Biochemist: The target is UDP-N-acetylglucosamine transferase subunit ALG13-like, from Eumetazoa.

Target sequence: MKNIFVTVGTTEFDSLLNAVTSTKVLDHFVEKGYTHLTLQKGRGQFELSKENHKCLKIECFDYKDSIAGDMNEASLVISHAGAGSILETLSLWKPLIVVVNEELMDNHQFELASKMADEGYLFYCTCASLLETLQTKDLTQLKHKQPVDEKVFGNFLNEFVGIVSS

Starting minibinder: MSKEEILKKVKKALSKFIKTIEEAVEIFKKYDKEDAEEAKKILKELKEILKSKTLEEIKEEIKKVFKKNQKILQQALFIVEVFKN

Modelled complex:
């Protein structure tokens, strides 16, 4: 199984959901060997078409108590520019494409996504450039979040232990 | 090295860690208010540990805080690293 998880969190971003379910994008997912596409539509009005792609199983939901399973099973996450979604995806070492909602009047949310993209942790695009991003960007070039949990915790403990032992 | 010297060095290391978490709180305030509040609670706990009088107390309490808050501490340190440049 090779899964894509698309999330807009609890917001409304129907144009993203329309973009990822367009014929060209679905064909691209199949061409790349994806078998499952899971969509979290949030509070939007998006409705999944009854005509599913032959080779791609598509599921859609608005809310769950937890999306941690969906993220953990994903081989690629396509997300709105929410800080929580970005940080959780990167903490799970998942390839991430962030799609900015250009309809937001004062779009401060793109500042974090832009900084993370500049540092090489994710790709950043719009609905209009999503297909081009999928076609031209190499997801294997993305930096993994360095595992700061064990290294930083271990470094602090090693310094602590070194002090105590000496 | 005396117990007093050891305790001072351990508290110095903890103070450096606290300063890093303080930086994370300021960044979270701009982008993720929920994580900012969570990190503030952890910061308060770490500052209480700094008041400890024995190495045994520091060791035990730090272990509890890190085990309980591994995810948010990882995110805090990551966001500080990203925003250094």
């Amino acid at each position: 199984m090779k899964n894509i998880f698309v999330t807009v969190g609890t917001t409304e971003f129907d144009s993203l959901l329309n973009a990822v379910t367009s014929t060209k994008v679905l064909d691209h997912f199949v061409e790349k060997g994806y078998t499952h596409l899971t969509l979290q539509k949030g509070r939007g009005q998006f409705e999944l078409s009854k005509e599913n792609h032959k080779c791609l199983k598509i599921e859609c939901f608005d809310y769950k108590d937890s999306i941690a399973g969906d993220m953990n099973e994903a081989s690629l996450v396509i997300s709105h520019a929410g800080a929580g979604s970005i940080l959780e995806t990167l903490s799970l070492w998942k390839p991430l494409i962030v799609v900015v909602n250009e309809e937001l009047m004062d779009n401060h949310q793109f500042e974090l996504a832009s900084k993370m993209a500049d540092e090489g942790y994710l790709f950043y695009c719009t609905c209009a450039s999503l297909l081009e991003t999928l076609q031209t960007k190499d997801l294997t070039q993305l930096k993994h979040k360095q595992p700061v949990d064990e290294k930083v915790f271990g470094n602090f403990l090693n310094e602590f232990v070194g002090i105590v032992s000496s | 090295m005396s117990k007093e010297e050891i305790l001072k060095k351990v508290k110095k290391a903890l103070s450096k860690f606290i300063k890093t978490i303080e930086e994370a709180v300021e960044i979270f305030k701009k982008y993720d208010k929920e994580d900012a509040e969570e990190a503030k609670k952890i910061l308060k706990e770490l500052k209480e540990i700094l008041k400890s009088k024995t190495l045994e107390e520091i060791k035990e309490e730090i272990k509890k805080v890190f085990k309980k808050n591994q995810k948010i501490l990882q995110q805090a340190l990551f966001i500080v690293e990203v925003f250094k440049n």

Structural biologist: Both the structures and the binding effects are predictions from computer-modelled interfaces, not measurements.

Biochemist: What does A13→G/Y31→F/I58→F/Q74→G do to the binder?

Structural biologist: Predicted affinity hardly moves, so the starting design remains the template. Without its hydroxyl, F31 in helix 1 adds target H108 and E111 to its contact with L112. But G74 in helix 3 loses a hydrogen bond to target D149, F58 leaves target F160, and G13 only grazes it. Gains and losses may cancel.

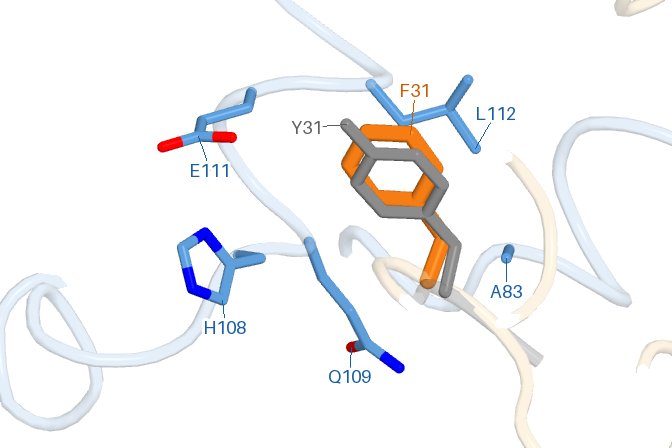
Y31→F near target H108, E111 and L112, with the old side chain gray, the new one orange and target residues blue. Dashes in these pictures mark polar contacts in a single prediction; the text follows the consensus of the predictions, so the two can differ.

Biochemist: And V10→Y/Y31→F/K67→R?

Structural biologist: It ranks about level with the template. F31 makes the same contacts, and R67 forms a salt bridge with target E150. In helix 1, Y10 trades hydrophobic contact with target F160 and I163 for a hydrogen bond to N158, perhaps offsetting those gains.

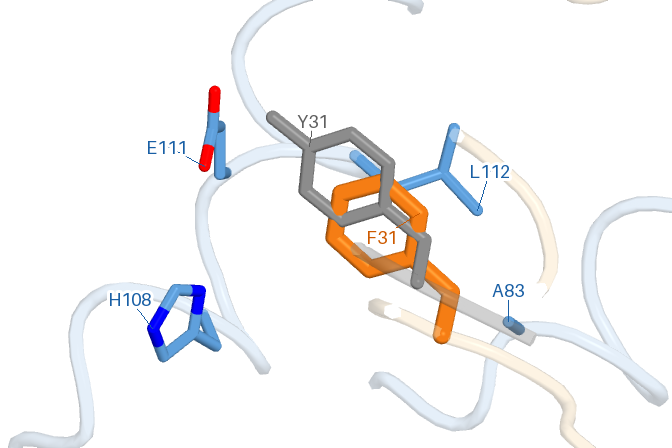
Y31→F beside target H108, E111 and L112.

Biochemist: What about E4→Q/Y31→F/Q74→G/Q75→D?

Structural biologist: Predicted affinity rises sharply, and this becomes the template. In helix 3, D75 keeps glutamine's contact with target L87 and adds a salt bridge to K145, although binder K71 loses its bridge to target E88. The new charge pair is the likeliest cause, since Q4 has no steady contact and F31 and G74 appeared in neutral candidates, but nothing isolates it.

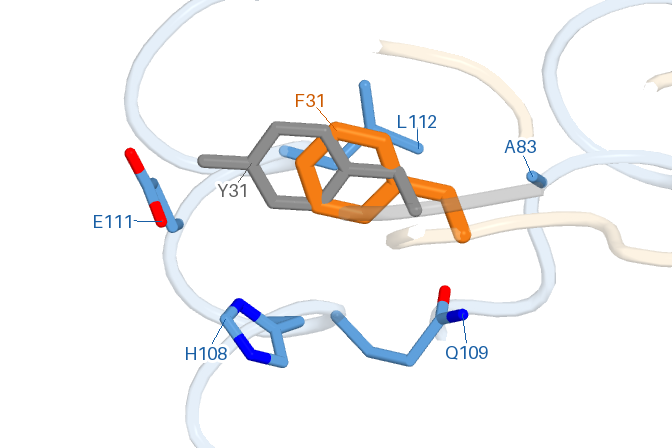
Y31→F with target A83, H108 and L112.

Biochemist: How does K30→F/F66→L/D75→L/F78→A fare?

Structural biologist: It ranks far worse, with no reliable binding arrangement. In the template, F78 on helix 3 sits against target L87, L90, M116, Y121 and K145, a largely hydrophobic patch that alanine probably cannot fill. Leucine cannot keep D75's salt bridge, and the contacts of K30 with target H108 and F66 with target F153 may also suffer.

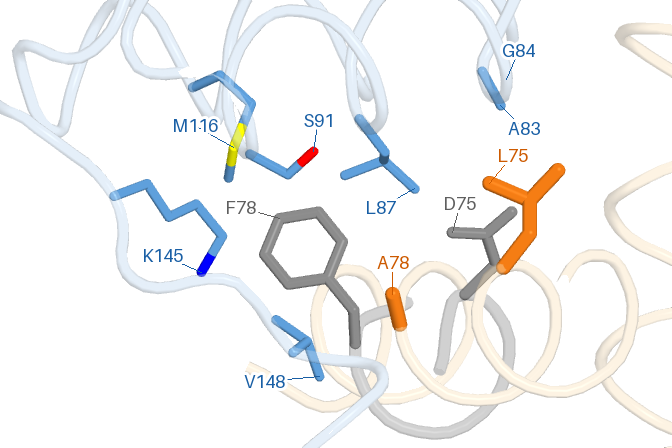
F78→A and D75→L near target L87, M116 and K145.

Biochemist: What happens with A13→Y/F66→L/F78→A?

Structural biologist: Predicted affinity drops steeply, and placement is again uncertain. D75 is intact, which points toward shrinking the two helix 3 phenylalanines, though Y13 could also crowd target F160, where alanine fitted.

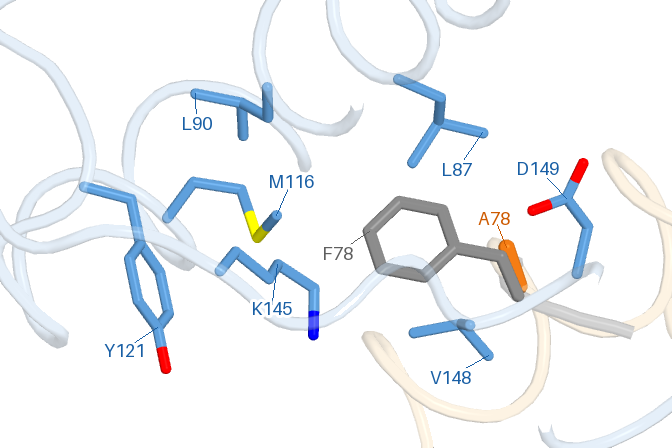
F78→A among target L87, L90, M116 and Y121.

Biochemist: And A13→G/K63→R/K67→E?

Structural biologist: The prediction is essentially unchanged. Both helix 3 lysines only brushed target E150, and their replacements make no lasting contact, so little seems at stake. G13 loosens alanine's contact with target F160 at no evident cost.

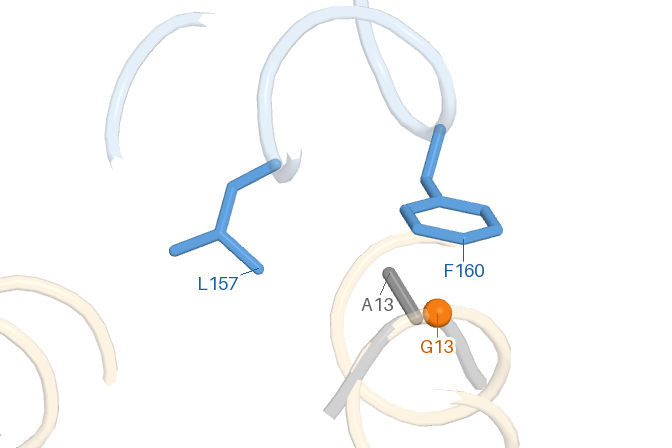
A13→G beside target L157 and F160.

Biochemist: What of F17→N/F28→Q/F31→Y/I62→S?

Structural biologist: That is expected to hurt. N17 in helix 1 retains little of phenylalanine's contact with target F153 and F156, while S62 in helix 3 loses F153 and L157. Q28 gives up a faint touch on target L87. Y31 gains a hydrogen bond to target E111, but small polar groups facing a hydrophobic surface probably outweigh it.

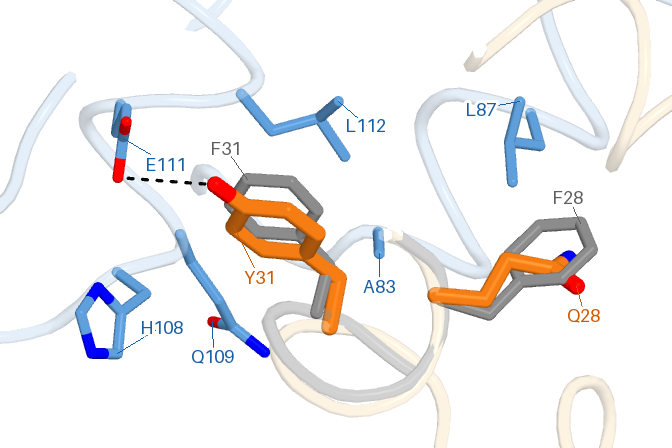
F31→Y and F28→Q near target L87, H108, E111 and L112.

Biochemist: Where does A13→T/F66→N/F78→W/V82→T land?

Structural biologist: Far behind in the prediction. W78 keeps most of phenylalanine's partners but loses target L90, suggesting a poorer fit. Near the end of helix 3, T82 loses valine's contact with target M116 and only skims K115 and E119. N66 hydrogen-bonds to the target E150 backbone but leaves V148 and D149. T13 adds target F156, apparently too little to compensate.

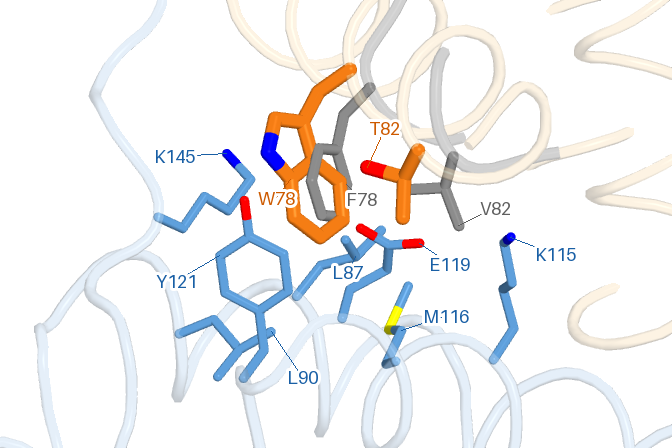
F78→W and V82→T by target L90, K115, M116 and Y121.

Biochemist: What about K9→E/I62→L/K67→R/F78→D?

Structural biologist: Predicted affinity falls heavily, and the model cannot place the binder with confidence. Both lysines had marginal contacts, and L62 stays hydrophobic. I suspect D78, since burying a carboxylate against target L87, L90 and M116 would be costly.

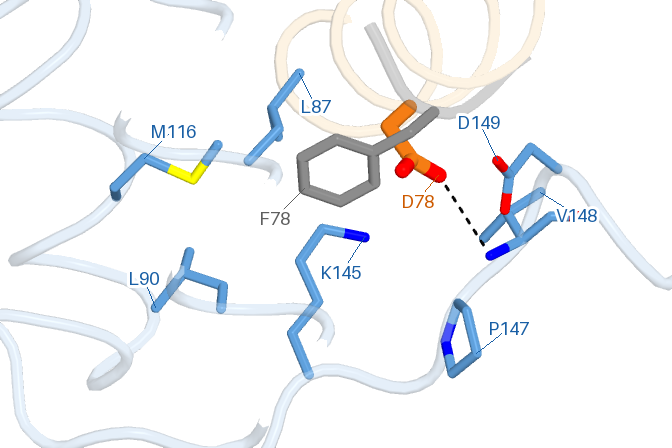
F78→D near target L87, L90, M116 and K145.

Biochemist: And D32→E/V82→A/N85→V?

Structural biologist: It ranks worse. E32 stays loosely beside target A83 and G84, so the cost probably lies at the binder's C-terminus. A82 makes a backbone hydrogen bond to target K115 but loses valine's packing against K115 and M116. V85 loses asparagine's hydrogen bonds to target K115 and E119.

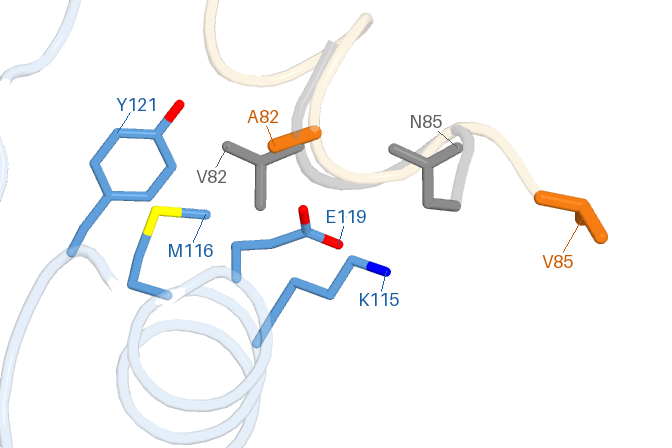
V82→A and N85→V beside target K115, M116 and E119.

Biochemist: How about F28→L/Q70→Y/F78→Y/N85→Y?

Structural biologist: It comes out well behind, with no dependable modelled complex. Tyrosine's hydroxyl may not suit F78's hydrophobic site. However, the candidate also replaces Q70 against target D149, N85 at target E119 and F28 near target L87, so the cause is unresolved.

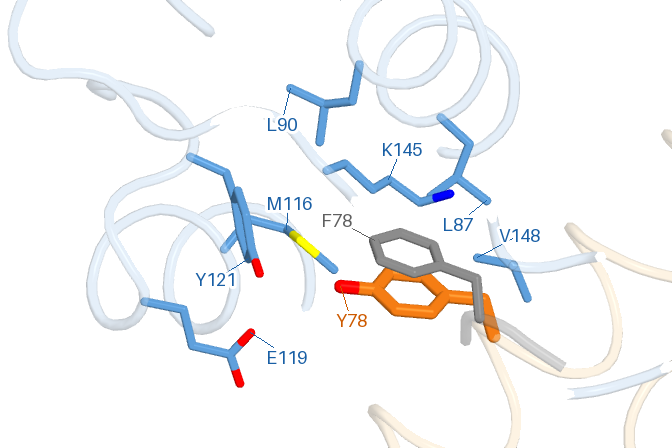
F78→Y among target L87, L90, M116 and Y121.

Biochemist: What does K9→V/A13→D/K16→Y/D75→W do?

Structural biologist: Predicted affinity decreases greatly, and the binder's position is unclear. K9 and K16 had little or no target contact. Bulky W75 cannot form the salt bridge to target K145, and D13 puts a charge where alanine met target F160. Either could be responsible.

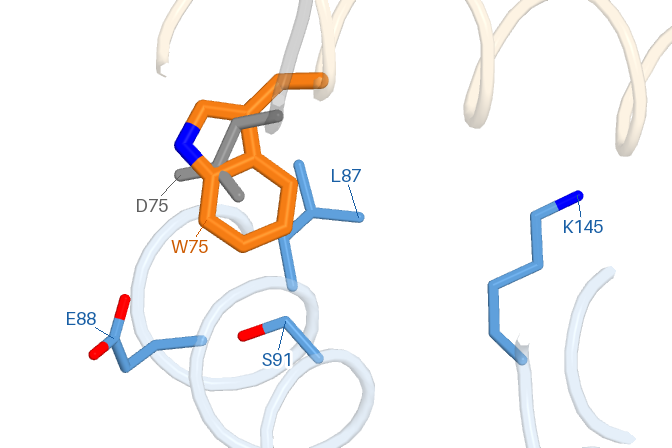
D75→W near target L87, E88 and K145.

Biochemist: And A13→E/I42→V/G74→Q/D75→K?

Structural biologist: It is expected to hurt badly. K75 still rests on target L87 but loses the bridge to K145, while E13 approaches the like-charged target E159. Both charges seem mismatched. Restored Q74 only grazes target K145, without regaining its hydrogen bond to D149, and position 42 stays off the interface.

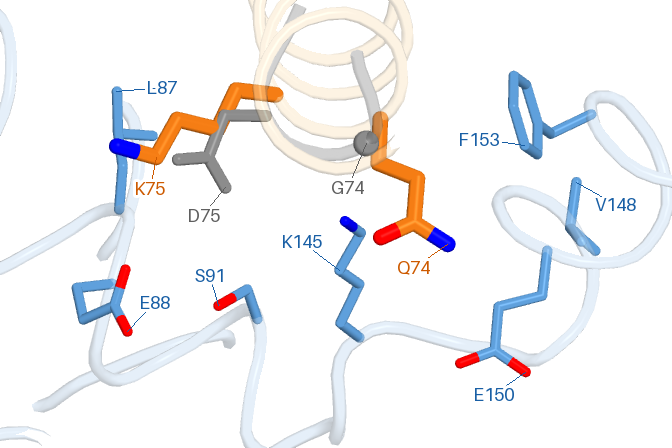
D75→K and G74→Q by target L87, E88 and K145.

Biochemist: What happens with A13→G/D32→S/D35→H?

Structural biologist: Predicted affinity increases, making this the new template. In helix 2, H35 settles against target L87, which aspartate barely reached, and its ring plausibly suits leucine better than a carboxylate does. In the preceding loop, S32 sheds a charge and lightly touches target A83. G13 only skims target F160 and appeared in neutral candidates, so I favor the other two substitutions without being able to separate them.

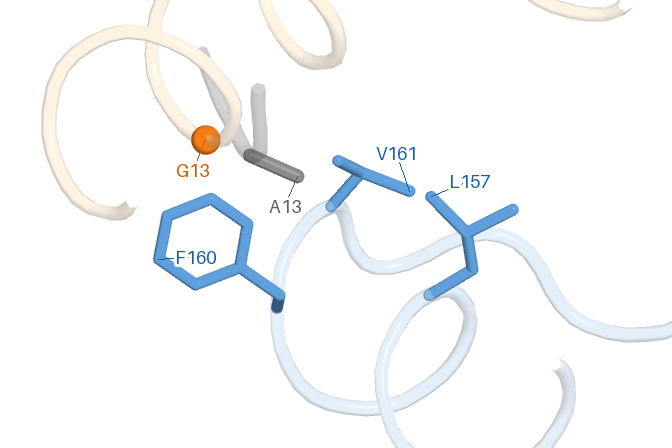
A13→G near target L157, F160 and V161.

Biochemist: And F31→I/S32→D/D75→E/F83→M?

Structural biologist: This ranks much worse. E75 keeps the negative charge, but the longer side chain loses the bridge to target K145 and approaches E88, probably causing repulsion. H35 also loses target L87. I31 and M83 keep contact with target L112, and D32 hydrogen-bonds to the target G84 backbone, so their contacts explain little of the drop.

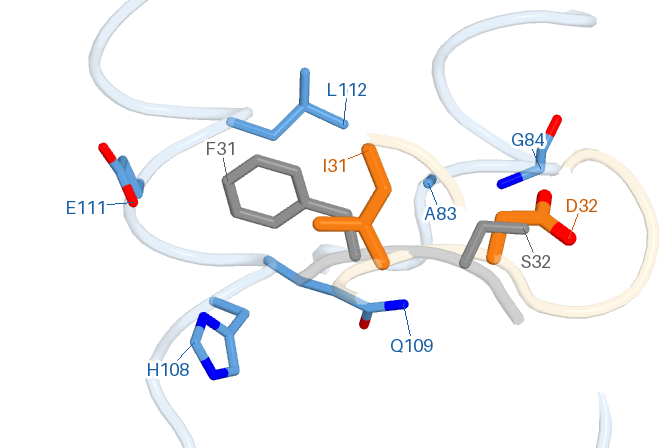
F31→I and S32→D near target A83, G84, H108 and L112.

Biochemist: Which design is best overall?

Structural biologist: The one carrying E4→Q/A13→G/Y31→F/D32→S/D35→H/Q74→G/Q75→D. It ranks far above the start, with a confidently predicted interface.

Final sequence: MSKQEILKKVKKGLSKFIKTIEEAVEIFKKFSKEHAEEAKKILKELKEILKSKTLEEIKEEIKKVFKKNQKILGDALFIVEVFKN

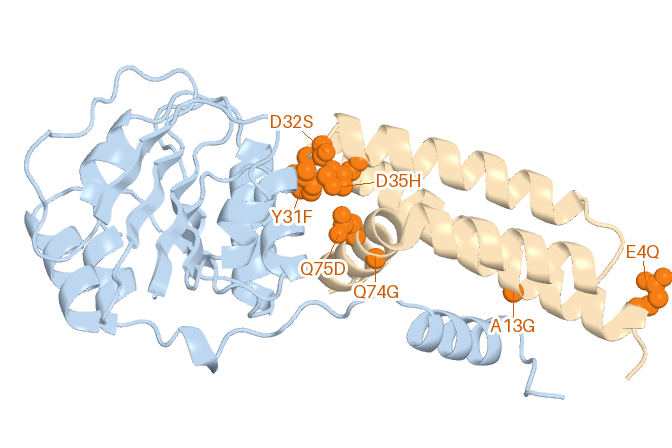
The whole final complex, with the target pale blue, the binder pale orange and side chains that differ from the start as orange spheres.

Biochemist: So what does this target want from a binder?

Structural biologist: The predictions favor hydrophobic coverage with one well-placed charge, though every candidate combines substitutions, so individual roles are inferred. On helix 3, they favor phenylalanine at 78 against target L87, L90, M116 and Y121, and a short acid, aspartate, at 75 to pair with target K145. Every candidate replacing F78 or D75 ranks far worse.

Binder F17, I62 and F66 cover target F153, F156 and L157, while V82 meets target M116. F31 and F83 lie against target L112, and H35 against target L87. The predictions argue against making the hydrophobic positions small or polar, putting an acid at binder position 13 near target E159, or lengthening the acid at 75 toward target E88.